# Tuning a minibinder against an HTH domain-containing protein

The starting design was a 77-residue minibinder that laid strands and a helix against its target, an HTH domain-containing protein from the Terrabacteria group. All structures and outcomes here were computed, and none was measured.

Target: MRGDRLLSILLQLQAGGRLTAPKLADRLEVSERTIHRDVEALSGAGVPVCAERGRGGRIALLDDVLFLYDRC

Starting design: PKHRVRILIKKEGDSLTILVVEDPESDNPNASEFGSMIKEFVARHNSTYEVGGTKYKFDYEIDDDGNIKITISPIPQ

The two are predicted to dock like this:
Amino acid sequence: MRGDRLLSILLQLQAGGRLTAPKLADRLEVSERTIHRDVEALSGAGVPVCAERGRGGRIALLDDVLFLYDRC
Amino acid sequence: PKHRVRILIKKEGDSLTILVVEDPESDNPNASEFGSMIKEFVARHNSTYEVGGTKYKFDYEIDDDGNIKITISPIPQ
Repeated sequence: MRGDRLLSILLQLQAGGRLTAPKLADRLEVSERTIHRDVEALSGAGVPVCAERGRGGRIALLDDVLFLYDRC
Repeated sequence: PKHRVRILIKKEGDSLTILVVEDPESDNPNASEFGSMIKEFVARHNSTYEVGGTKYKFDYEIDDDGNIKITISPIPQ
């Protein structure tokens, strides 16, 4: 399930910090192309994921500033 | 589906909180789709999920304003 995979990527980044696409692909048993597509989907949704460009680029999940309770 | 939403991520120790909140100035279909996938994820799984050899619990809430909150934490060994 795609939703399962997107959340699994986030959980892996939360637990493991910065990970490469090959590492994520191996852990989630999908292709690197699938990981890149999923990271782009997360980024497009506004999820604060970032990816280094170039060989061995690392992917990380960043925090957001939570404004829900400050802006009633 | 409503596209006036924003996704917020909060990392607290080993826990991950995902918020799907109303943003009247937003028009982001991808955020709306992600929010729908969160709802489907909750419906498919009985409060726990396993990935990478780690089992997680999750709590799913909708607040008075209709905002969605899911908190995902590893289950202690």

The binder's first strand ran past target V47, P48 and L61, pairing backbones with target D64. Its helix covered target L6, L7 and A45, while its later strands met target S8 and L11. Each candidate was made from, and compared with, the best design so far.

## Candidate 1: K11->Y + S15->G + R44->W

Binder K11 lay against target Q14 and L61 and hydrogen-bonded to L61 and D63. Binder S15 made a backbone hydrogen bond with target Q14, and binder R44 touched target M1 and formed a salt bridge with D4.

The combination was predicted to be strongly deleterious, and no reliable complex emerged. Lost charge pairing, added bulk or a more flexible strand could each have contributed.

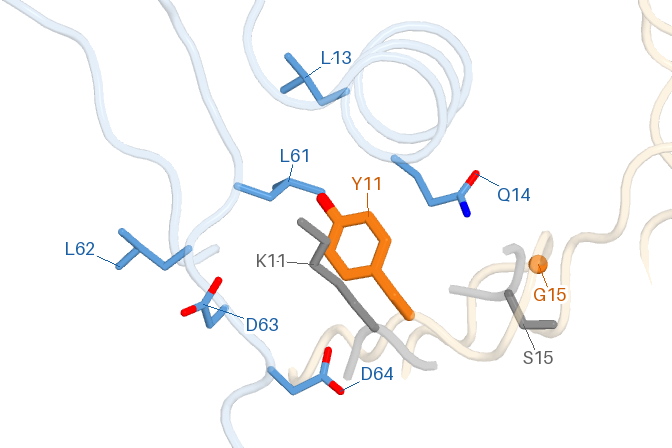
K11->Y and S15->G near target Q14, L61 and D63, with old side chains gray, new ones orange and target residues blue. In every panel, a dashed line is a polar contact in that particular model; the text goes by what most predictions agree on, which may be fewer bonds.

## Candidate 2: I9->R

Binder I9, in the first strand, rested on target V47, P48 and L61 and hydrogen-bonded to D64 through the backbone.

This candidate underperformed badly in silico. Arginine reached target Q14 and L61, displacing binder K11's contacts there and giving up V47, P48 and D64. A long, charged side chain probably suited this nonpolar patch poorly.

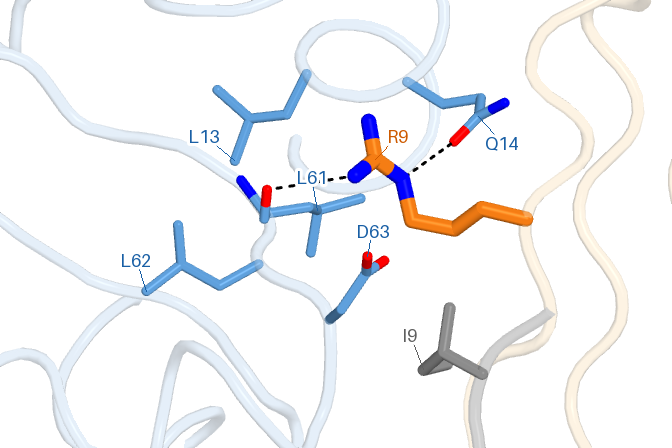
I9->R near target Q14 and L61, with the old binder overlaid on the new pose.

## Candidate 3: A31->F

Binder A31, in the helix, sat against target A45.

Phenylalanine was expected to hurt greatly, and the binder could not be placed with confidence. Two alanines allow a close approach, which likely left no room for a ring.

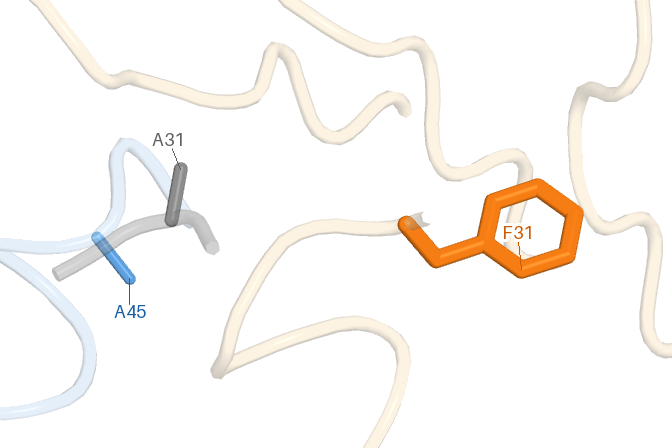
A31->F beside target A45, with the variant overlaid on the earlier pose.

## Candidate 4: Y56->M

Binder Y56, in the fourth strand, leaned on target L11.

The variant was expected to be a weaker binder. Methionine still touched that leucine, so the contacts did not explain the decline.

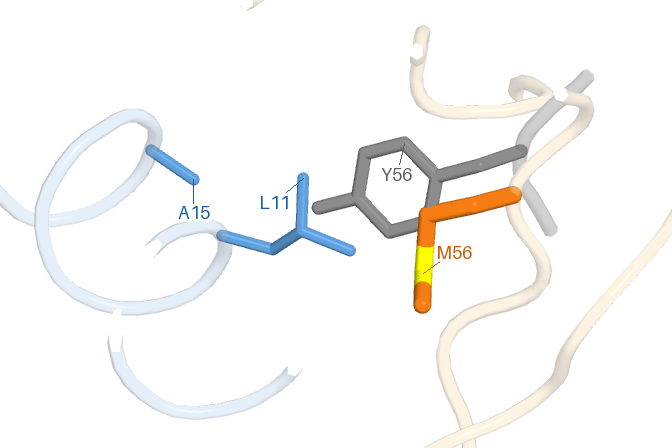
Y56->M beside target L11 and A15.

## Candidate 5: I9->T + D14->H + H45->Y

Binder I9 covered the patch around target V47, binder D14 grazed target Q14, and binder H45 hydrogen-bonded to target D4.

Together, the changes were predicted to be deleterious. Threonine kept target V47 and P48 but lost L61 and D64, while the new histidine still only grazed Q14. Tyrosine made no bond to target D4, and binder R44's salt bridge also vanished. Either region could have been responsible.

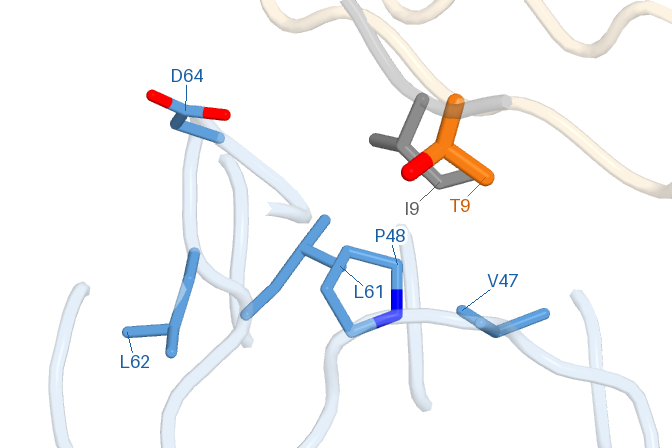
I9->T near target V47, P48, L61 and D64.

## Candidate 6: N28->H

Binder N28, in a loop, hydrogen-bonded to the backbone of target G44.

The change was expected to hurt. Histidine rested on target A45 and G46 without that bond, and binder N30 lost touch with target G44. The small amide may have fitted the exposed backbone better.

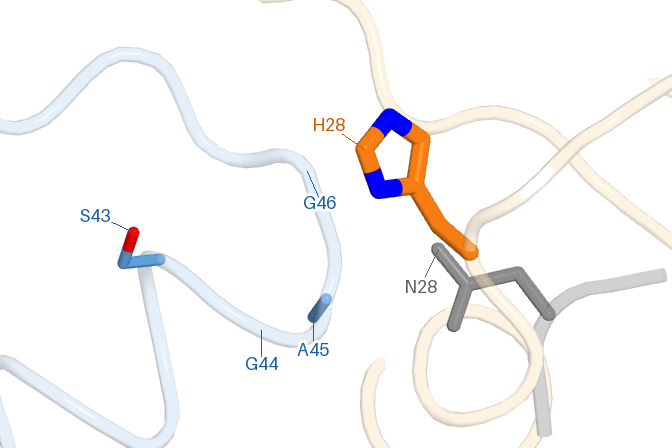
N28->H near target G44, A45 and G46.

## Candidate 7: M37->G

Binder M37 reached from the helix to target G3 and L6.

Glycine underperformed in silico. It only brushed target G3 and D4, and the binder's first strand lost some contacts too. Removing the side chain probably left a gap and may have loosened the helix.

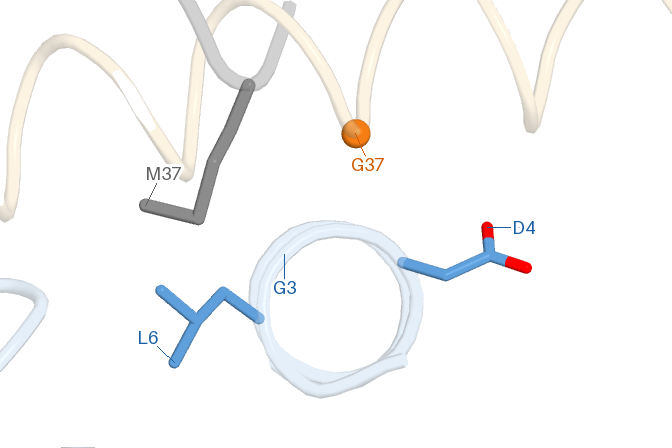
M37->G near target G3, D4 and L6.

## Candidate 8: V51->T

Binder V51, in the third strand, touched target S8 and L11.

This change was predicted to be beneficial. Threonine stayed against target S8 and hydrogen-bonded to it, though its contact with L11 lapsed. Similar to valine in shape, it likely gained by offering the serine a polar partner. This became the best design so far, and later candidates carried T51.

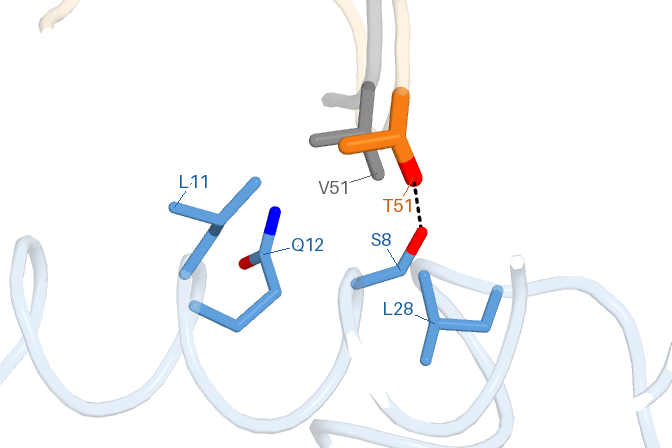
V51->T near target S8 and L11.

## Candidate 9: L16->I + E40->A + F41->L

Binder L16, in the second strand, rested on target L10. In the binder's helix, E40 skimmed target M1 and F41 lay on target L7.

The result was expected to be a weaker binder. Isoleucine barely reached target L10, alanine had no lasting contact, and leucine met target D4 and L7. Binder H45 also lost its bond to target D4. Looser packing was a plausible cause, though no change was isolated.

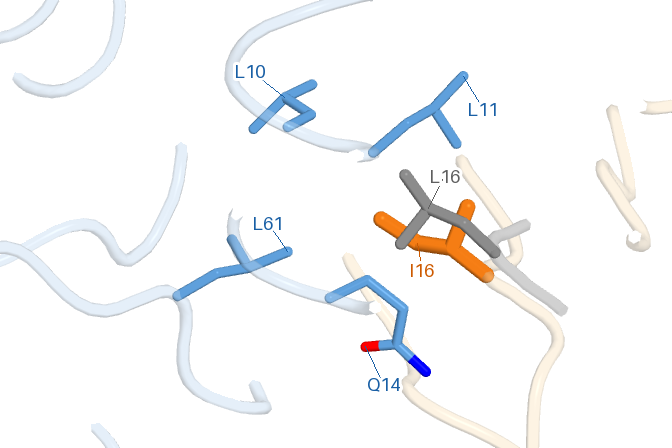
L16->I near target L10, L11 and L61.

## Candidate 10: N30->F

Binder N30, in the helix, lay over target G44 and A45.

The change was predicted to be highly deleterious. Phenylalanine touched the same residues, so the contacts offered little explanation. A large nonpolar ring may have been awkward on so shallow a surface.

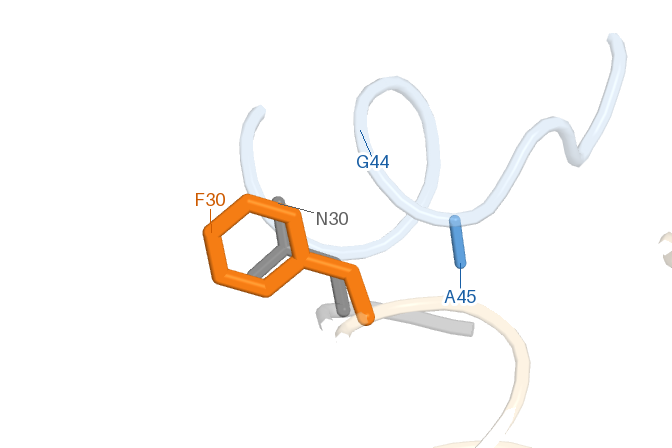
N30->F over target G44 and A45.

## Candidate 11: I9->V + S32->V + Y49->F

Binder I9 sat on target V47, P48 and L61, while binder S32 had no stable partner. Binder Y49 lay against target D4 and L11 and hydrogen-bonded to S8 and the D4 backbone.

The set was predicted to be neutral and was not kept. Binder V9 retained target P48, L61 and a bond to D64, and binder V32 stayed clear. Phenylalanine kept the packing without the hydrogen bonds. New helix contacts with target L7, A45 and V47 may have offset the losses.

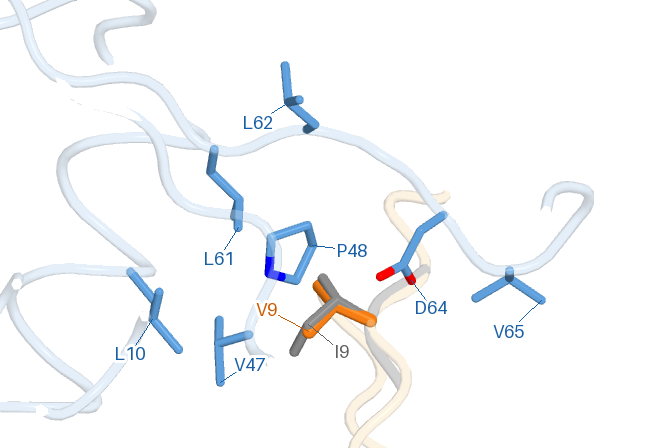
I9->V near target V47, P48, L61 and D64.

## Candidate 12: H3->K + Y49->F + P74->K

Binder H3 and P74 made no lasting target contact, whereas binder Y49 packed and hydrogen-bonded around target D4, S8 and L11.

In silico, this candidate performed about as well as the best design so far, which stayed in place. Neither lysine engaged the target, and phenylalanine again held target D4 and L11. The tyrosine hydroxyl seemed dispensable.

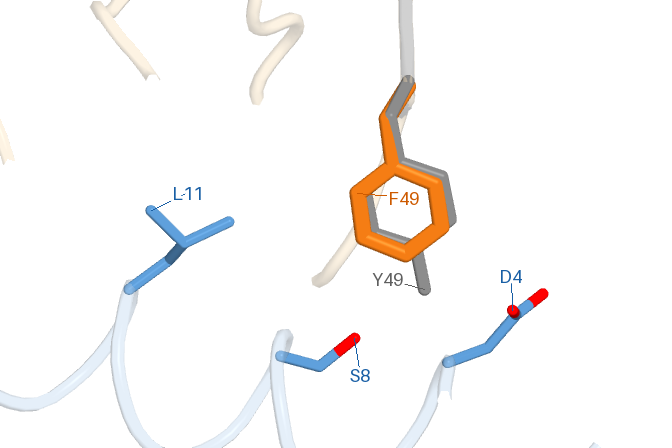
Y49->F near target D4, S8 and L11.

## Candidate 13: Y56->F

Binder Y56 rested against target L11.

Removing its hydroxyl was expected to hurt. Phenylalanine touched target L11 and A15, but binder I9 lost its backbone bonds to target D64. Since methionine also fell short, tyrosine itself may have helped position the binder, although its direct contacts did not show how.

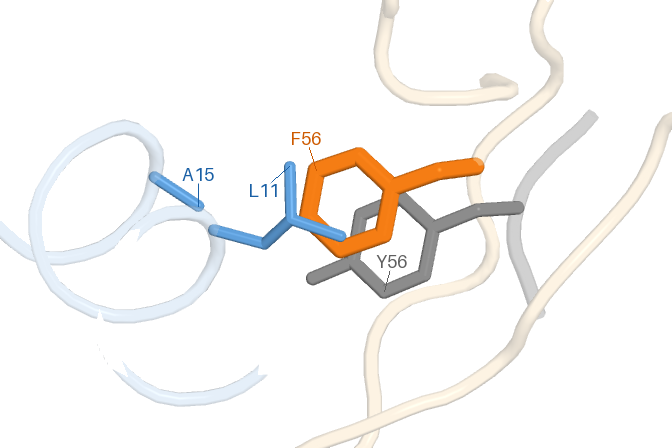
Y56->F beside target L11 and A15.

## Candidate 14: G13->L + Y49->D + Y56->V

Binder G13, in a loop, made a backbone hydrogen bond with target Q14. Binder Y49 and Y56 both covered target L11, with Y49 also engaging target D4 and S8.

This was expected to be a much weaker binder. Leucine kept the Q14 bond, but aspartate lost steady contact, valine scarcely reached target L11, and the strand's bonds to target D64 disappeared. Stripping both rings from L11 and placing an acid near target D4 probably contributed.

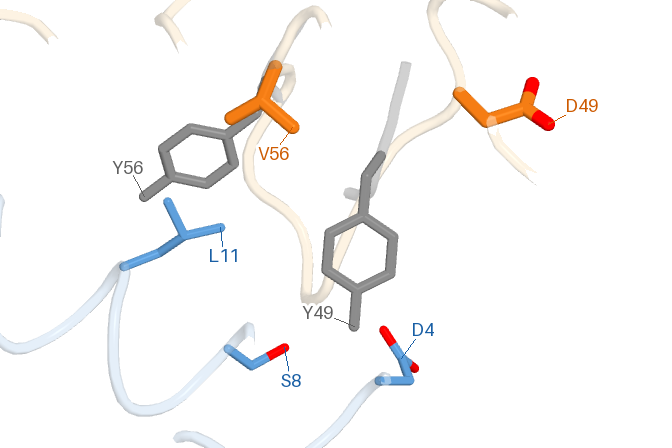
Y49->D and Y56->V near target D4, S8 and L11.

## Candidate 15: L16->F

Binder L16 sat against target L10.

Phenylalanine underperformed by a wide margin in silico, despite reaching target L10, L11, Q14 and L61. The extra contacts may have reflected crowding in a space better shaped for leucine.

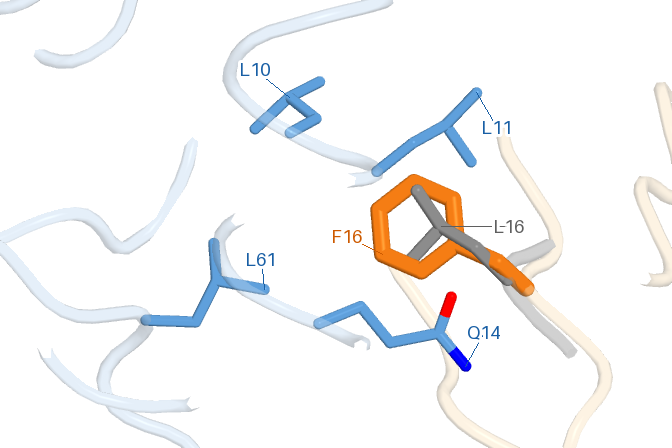
L16->F among target L10, L11, Q14 and L61.

## Candidate 16: K11->M + Y49->F + G52->V

Binder K11 lay along target Q14, L61 and D63, hydrogen-bonding to the L61 backbone. Binder Y49 engaged target D4, S8 and L11, and binder G52, in a loop, only grazed target Q12 and R27.

The candidate outperformed the best design so far in silico, and all three changes were carried forward. Methionine lost the hydrogen bond but added contact with target L62, and phenylalanine kept target D4 and L11. Valine settled against target Q12, R27 and L28. Because Y49->F had appeared in neutral candidates, added nonpolar packing from binder M11, V52 or both was the likelier explanation.

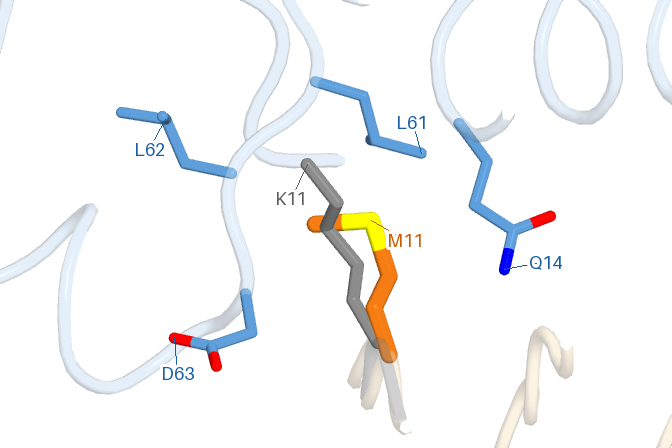
K11->M near target Q14, L61, L62 and D63.

## Candidate 17: M11->I + L16->E + F41->Y

Binder M11 lay along target Q14 and L61 through D63, binder L16 touched target L10 and L11, and binder F41 met target D4 and L7.

These changes were predicted to be severely deleterious, leaving no dependable model of the complex. Burying glutamate among leucines was a likely cost, but the other changes could also have mattered.

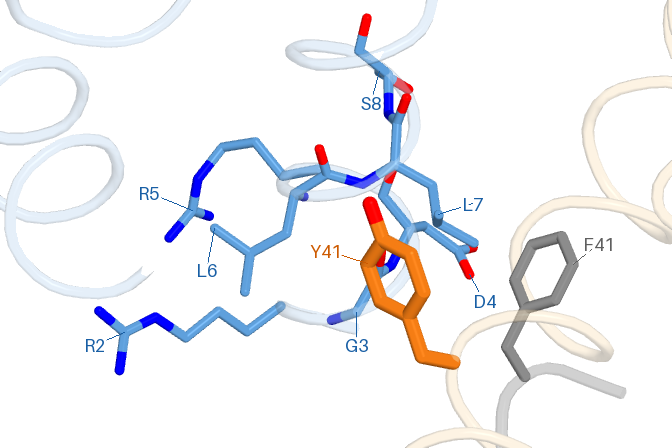
F41->Y near target D4 and L7, with the variant overlaid on the earlier pose.

## The resulting design

Candidate 16 was the best overall, carrying K11->M + Y49->F + V51->T + G52->V. It was expected to be a stronger binder than the start, and its interface was modelled with confidence.

Final design: PKHRVRILIKMEGDSLTILVVEDPESDNPNASEFGSMIKEFVARHNSTFETVGTKYKFDYEIDDDGNIKITISPIPQ

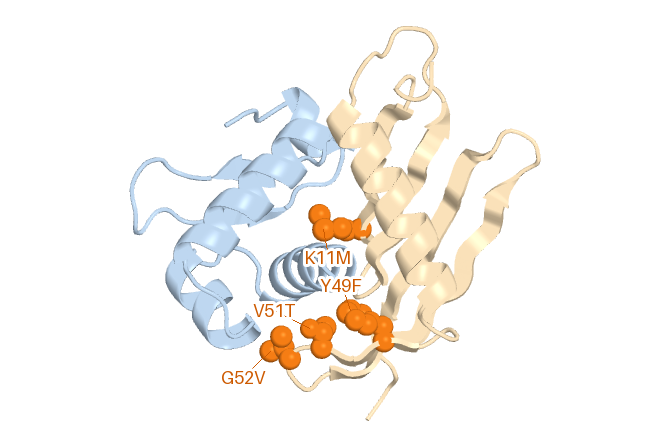
The final complex, with the target pale blue, the binder pale orange and side chains that differ from the start as orange spheres.

## What this target wants

The predictions favored a closely fitted nonpolar core: binder I9 on target V47, P48 and L61, binder L16 on target L10 and L11, and binder M37 on target L6. Binder F34 and F41 completed the helix face. Around target L11, they favored an aromatic ring at binder position 49 and tyrosine specifically at 56. Nonpolar binder M11 and V52 were favored as part of a group.

At the edges, the predictions favored small polar partners, with binder T51 bonding to target S8 and binder N28 to the target G44 backbone. The best design also retained backbone bonds to target Q14 and D64, with binder R44 and H45 holding target D4.

They disfavored phenylalanine at binder positions 16, 30 and 31, glycine at 37 and arginine at 9. Candidates that put acids at binder positions 16 or 49 also fared poorly, though always alongside other changes.